# A nanobody against a Spirochaetales glutaredoxin

The target was glutaredoxin from a Spirochaetales bacterium: MFEQVEFTAVPGTKTEHDIAILALSTCGFCKRGMEFLQAQHFAYRFIYLDLIPPELKQKVKEEFKAKFQSSLSYPALVLDRQKMTIGFIKRQWEELLGISTEEIPEVLPSDGTEVD

The starting nanobody, numbered sequentially along its chain, was: QVKLQESGGGLVQPGESLTLSCAVSVRLDDINIVGWYRQAPGKQREMVASIFYGGGTEYLDSVKGRFTVSRDNTKNTVKLQMNSLKPEDTAIYYCNAKYLRRGELRNYWGQGTQVTVSS

Here is the predicted structure of the unmutated complex.
Amino acid sequence: MFEQVEFTAVPGTKTEHDIAILALSTCGFCKRGMEFLQAQHFAYRFIYLDLIPPELKQKVKEEFKAKFQSSLSYPALVLDRQKMTIGFIKRQWEELLGISTEEIPEVLPSDGTEVD
Amino acid sequence: QVKLQESGGGLVQPGESLTLSCAVSVRLDDINIVGWYRQAPGKQREMVASIFYGGGTEYLDSVKGRFTVSRDNTKNTVKLQMNSLKPEDTAIYYCNAKYLRRGELRNYWGQGTQVTVSS
């Protein structure tokens, strides 16, 4: 998966997962996602799709959509070539990476009339 | 159980504009993709416009330049501004939210709102 492009490896002490980050070089959320991985000590690999030939970027987008049945958006985290998440939603990254025990609500616990 | 409620549909003349609105029952900050699909009689439902958590957008080619999707995370609303409407835009318009739970994509749909552009 994504074998036609070259990723940049970032070392870390947590190496049990293949963590691939699909990113854009000008994307603030992409930077925050990779800073999160660094702070958690994960090894990961990343690519800036805006810095490769457009035809290769298009092939990556097509492969992502074929595998996950979702359009690619940035950042995308691909875990063990099997699971993904898009956008840096910290709780979703924690859930996918197995570092949070907090429940992620799909709906508010009440009828949605709660105040902050 | 994300709940979606559309509003703003109606009957208009060719060339006129409409704004659709979608109220979302949960924080948009927790949702990966929100947007609009449509279904005309006898046709498959098709994506019209989507907006991603990070702000990126995607549009059906035939509406590009005429339609604009936006969101207001404070009000938990998603809007579709539809300009230069054509009879071919006649359809039921559905709000959609996509949420990733442990790497699995969940889809949530509204009940739909009718848009009719007279010929």

Every structure here, and every gain, loss or lack of change in binding, was a computational estimate rather than a measurement.

## CDR3 and CDR1

Binding was evaluated for R101→Y in CDR3, which was predicted to help. The arginine had formed a salt bridge with target E95, whereas the tyrosine lay against target E106. Exposed salt bridges often contribute little because water competes for both charges, so an uncharged side chain may have suited this spot better. This variant became the reference, the design that later edits built on and were compared with.

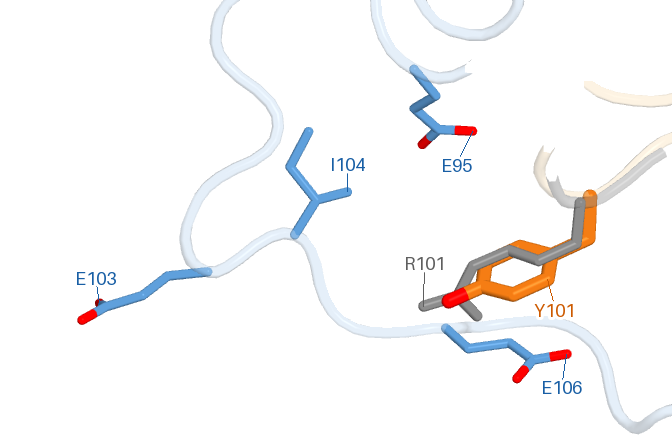
R101→Y beside target E95, E103, I104 and E106, with the old side chain gray, the new one orange and target residues blue. Dashes in these pictures mark polar contacts in a single prediction; some don't hold up in repeat predictions, and the text doesn't count them.

With I31→V in CDR1, the binder's predicted affinity fell sharply. Both side chains only grazed target I89, but the binder settled differently. Despite some new contacts, its I33 and F52 left target I86, and its L100 left target M84. The isoleucine may have supported the loop's shape.

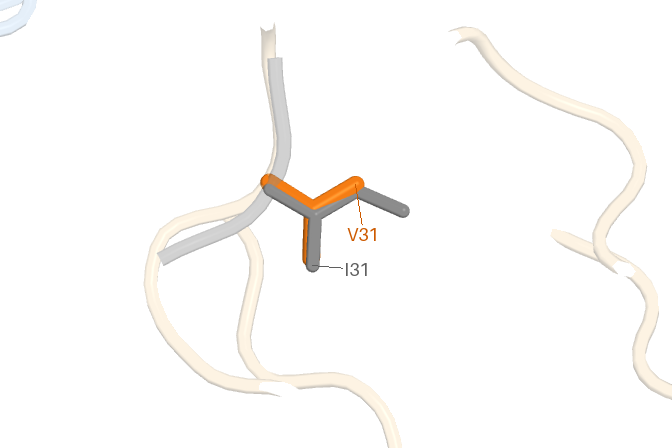
I31→V, with no target residue near enough to draw.

G103→Y in the binder's CDR3 was expected to lower affinity greatly. Glycine had lightly brushed target K83, M84 and L96; tyrosine pressed against K83, E95 and L96. The binder moved, losing contacts that included those of its I33 with target I86 and its Y101 with target E106. The ring was probably too bulky to fit without displacing its neighbors.

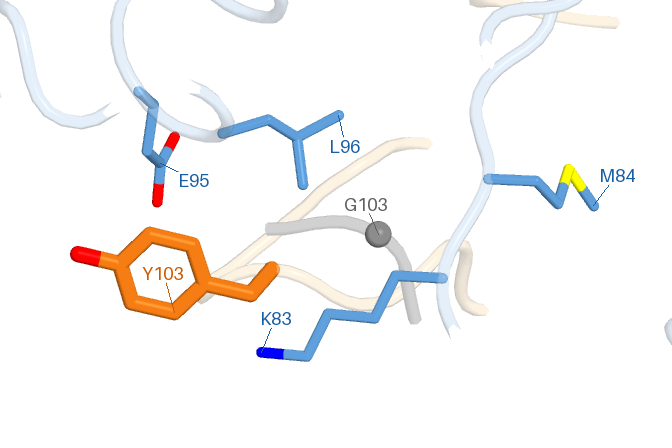
G103→Y beside target K83, M84, E95 and L96.

Consider D29→V in CDR1, which made modelled binding much worse. Neither residue more than skimmed target I89. The losses lay in CDR3, where binder Y101 and R106 both let go of target E106, breaking a salt bridge in the case of R106. The local contacts did not explain this distant effect.

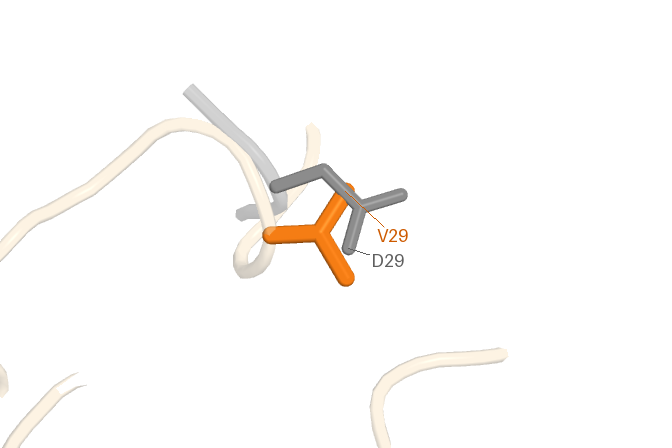
D29→V, with no target residue near enough to draw.

## CDR2 and the flanking loops

When Y53→H in CDR2 and N107→D in CDR3 were introduced together, predicted binding improved. Histidine kept the tyrosine's contacts with target F29 and I89 and added G87, perhaps because a smaller ring could sit closer to that loop. Binder position 107 had no lasting contact either way. Binder N32 gained a hydrogen bond to target T85, and L100 traded target M84 for Q92, while I33 left target I86. This variant alone could not divide the credit, and both edits entered the reference.

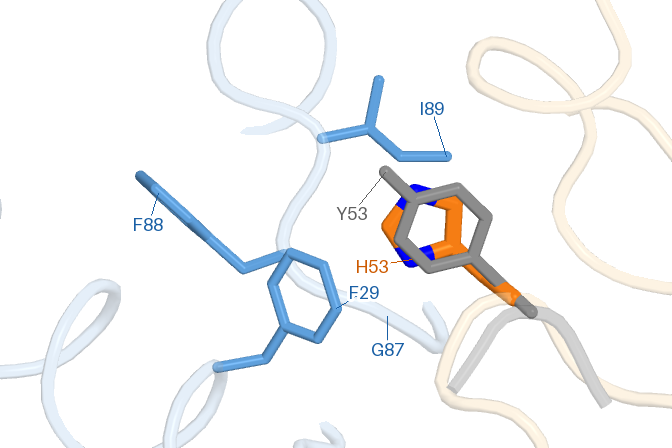
Y53→H beside target F29, G87, F88 and I89.

As far as predicted binding went, F52→V in CDR2 was detrimental. Phenylalanine had rested on target S71 and S73, whereas valine only brushed S73, Y74, I86 and G87. The binder shifted, its E58 lost a hydrogen bond to target S71, and its H53 left target G87. Valine was probably too short to cover the surface that the ring had.

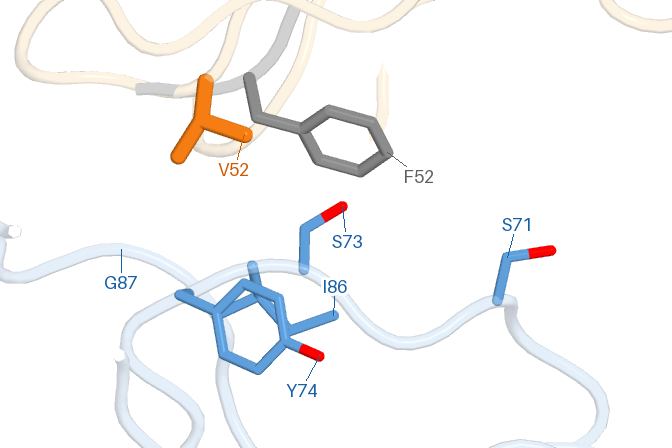
F52→V beside target S71, S73, Y74, I86 and G87.

Binding was evaluated for N32→Q in CDR1 with Y101→K in CDR3, a pair predicted to hurt it badly. Glutamine kept the hydrogen bonds to target T85 and Q92, but exchanged the one to the I86 backbone for simple packing. Lysine gave up target E106 and scarcely reached E95, and the binder moved. Either the longer amide or the restored positive charge could have been responsible.

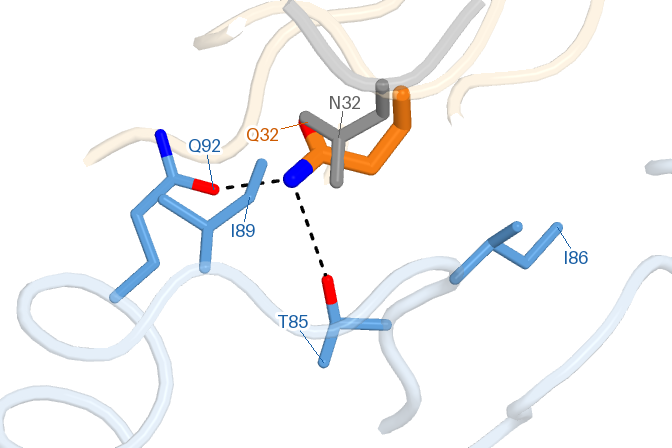
N32→Q beside target T85, I86, I89 and Q92.

When the binder carried F52→Y and G103→F, its computed affinity fell. Y52 held target S73 but lost S71, while F103 leaned on target K83, E95 and L96. Binder D30 also lost its backbone hydrogen bond to target Q92. The result echoed the earlier ring at 103, though the added hydroxyl at 52 could also have mattered.

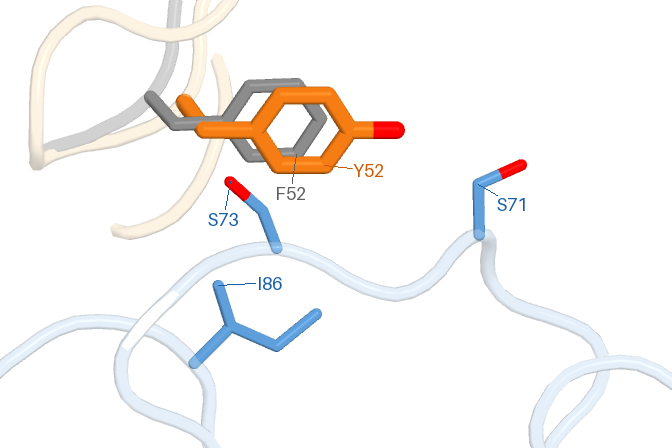
F52→Y beside target S71, S73 and I86.

## Around the target's helices and tail

Y101→M in the binder was expected to leave affinity about the same. Methionine made no lasting contact, so the tyrosine's contact with target E106 disappeared and the binder repositioned. That contact was apparently dispensable, and the earlier gain may have owed more to removing arginine. The reference kept Y101.

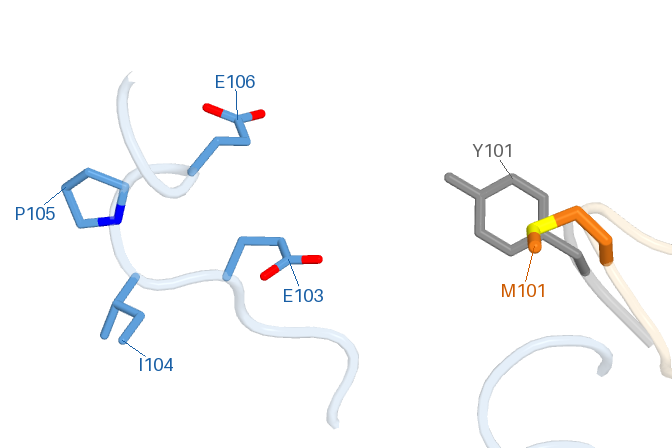
Y101→M beside target E103, I104, P105 and E106.

Consider D30→E in CDR1 with H53→R in CDR2, which greatly worsened predicted binding. In the reference, D30 had a salt bridge with target R91 and a backbone hydrogen bond to Q92, while H53 sat against target F29, G87 and I89. The variant could not be placed reliably, so its contacts were unknown. Arginine may have suited that largely nonpolar patch poorly, but the longer acid could not be ruled out.

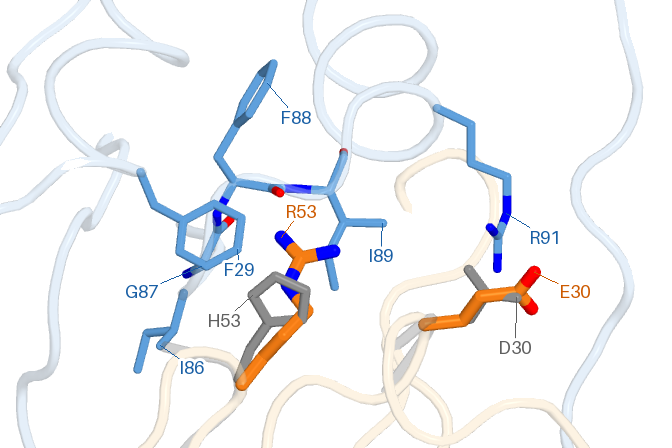
H53→R and D30→E, laid onto the earlier design's pose, beside target F29, I86, G87, F88, I89 and R91.

When Y99→R was introduced into CDR3, modelled binding improved. Tyrosine had hydrogen-bonded to target R91 and lain against I104; arginine merely grazed target Q92, and the binder adjusted its position. These contacts did not explain the gain, although a positive charge may have complemented the target's acidic tail. R99 joined the reference.

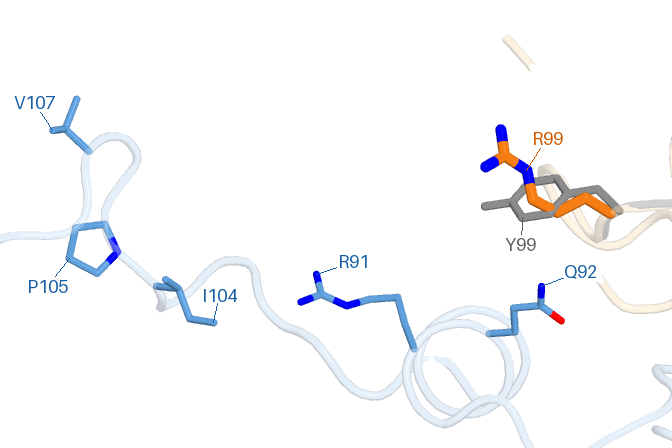
Y99→R beside target R91, Q92, I104, P105 and V107.

## The margins of CDR1 and CDR3

As far as computed binding went, I31→D was highly detrimental. The isoleucine had made only glancing contact with target I89, yet with aspartate no dependable placement of the binder emerged. If this side chain anchored CDR1 in the nanobody's own fold, a charged replacement would be expected to unsettle the loop.

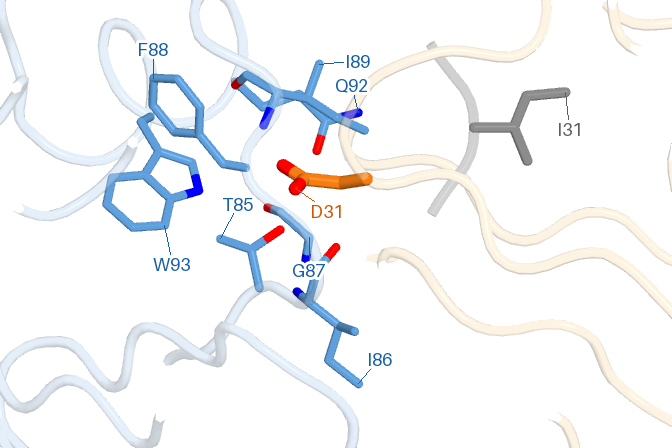
I31→D, laid onto the earlier design's pose, beside target T85, I86, G87, F88, I89, Q92 and W93.

Binding was evaluated for the reversion D107→N, which was predicted neither to help nor to hurt. Neither side chain engaged the target steadily. This suggested that Y53→H had supplied the earlier paired gain, although the reference had since acquired R99. D107 stayed.

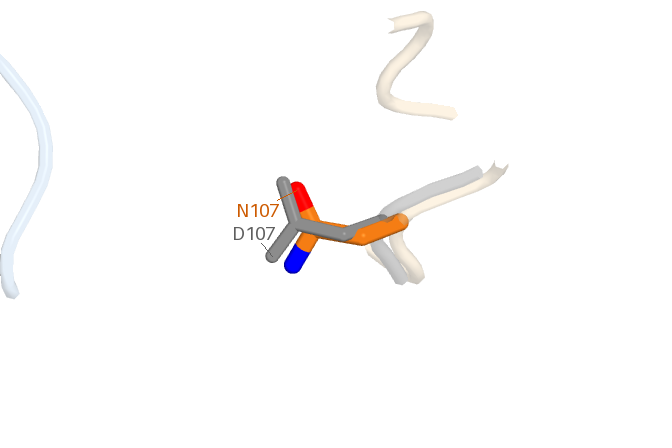
D107→N, with no target residue near enough to draw.

With R102→Y in CDR3, the binder's predicted affinity dropped. Arginine by then only skimmed target E95, and tyrosine sat more firmly against it. Packing with target I86 and M84 increased, but binder D30 and N32 lost hydrogen bonds to target Q92 and T85, respectively, and H53 left target G87. The extra packing apparently did not repay those losses or the removal of a positive charge near E95.

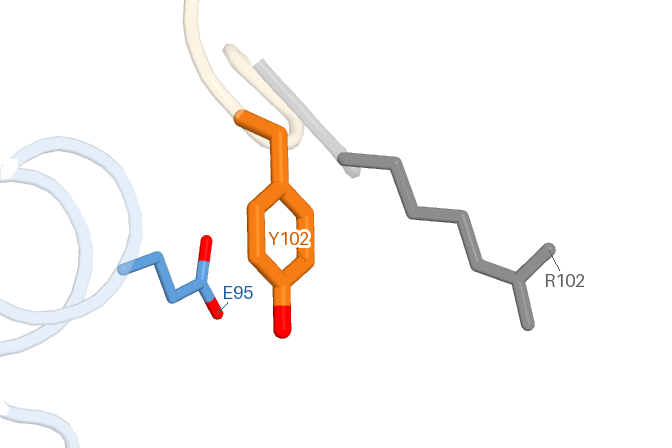
R102→Y beside target E95.

G103→A in the binder was expected to leave affinity essentially intact. Where glycine had brushed target K83 and L96, alanine nestled against K83. There seemed to be room for a methyl group, though it brought no clear benefit, and the reference kept glycine.

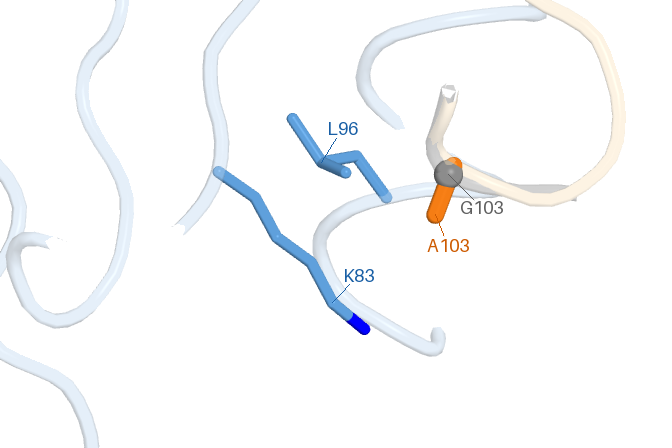
G103→A beside target K83 and L96.

Consider I31→P, which severely worsened modelled binding. Proline, like isoleucine, hardly met target I89, but the binder moved. Its R99 hydrogen-bonded to the backbone of target P105, its Y101 met target E106, and its R102 formed a salt bridge with target E103. These additions did not compensate, perhaps because proline's constrained backbone distorted CDR1.

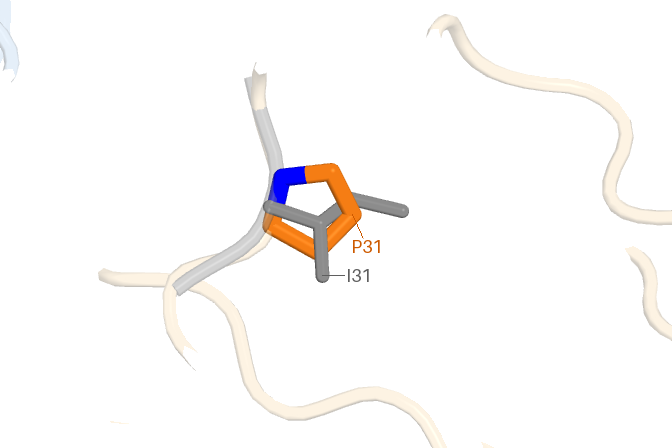
I31→P, with the old binder laid onto the new pose and no target residue near enough to draw.

## The whole interface

The best design carried Y53→H, Y99→R, R101→Y and N107→D: QVKLQESGGGLVQPGESLTLSCAVSVRLDDINIVGWYRQAPGKQREMVASIFHGGGTEYLDSVKGRFTVSRDNTKNTVKLQMNSLKPEDTAIYYCNAKRLYRGELRDYWGQGTQVTVSS

It was predicted to bind far better than the starting nanobody, with a confidently modelled interface.

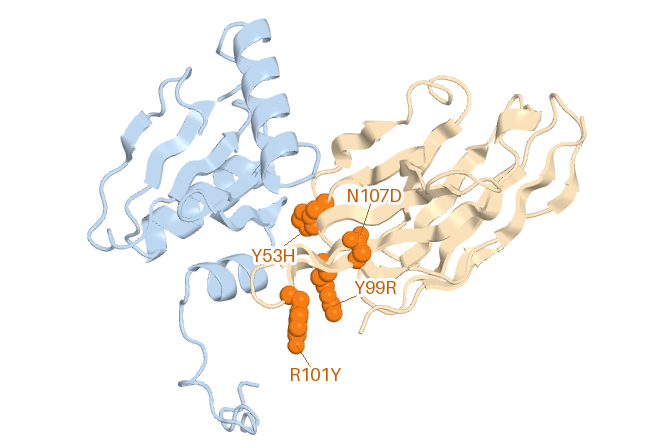
The final complex, with the target pale blue, the binder pale orange and side chains that differ from the start as orange spheres.

The predictions favored a binder centered on the target's strand and loop from M84 to I89, together with helical Q92. Binder N32 offered a short amide for hydrogen bonds to target T85, Q92 and the I86 backbone, while binder D30 bonded to Q92 through its own backbone. In CDR2, F52 laid a nonpolar ring over target S71, S73 and I86, H53 set a compact ring against F29, G87 and I89, and E58 hydrogen-bonded to S71. In CDR3, L100 covered target T85 and Q92, and L105 covered M84, although the leucines and E58 were never varied.

Around this core, the predictions favored arginine over tyrosine at binder positions 99 and 102, an uncharged residue at 101, and glycine or alanine at 103. They argued against shrinking F52, placing a large ring at 103, exchanging D29 for valine, or replacing I31, where all three substitutions were costly despite its faint contact with the target.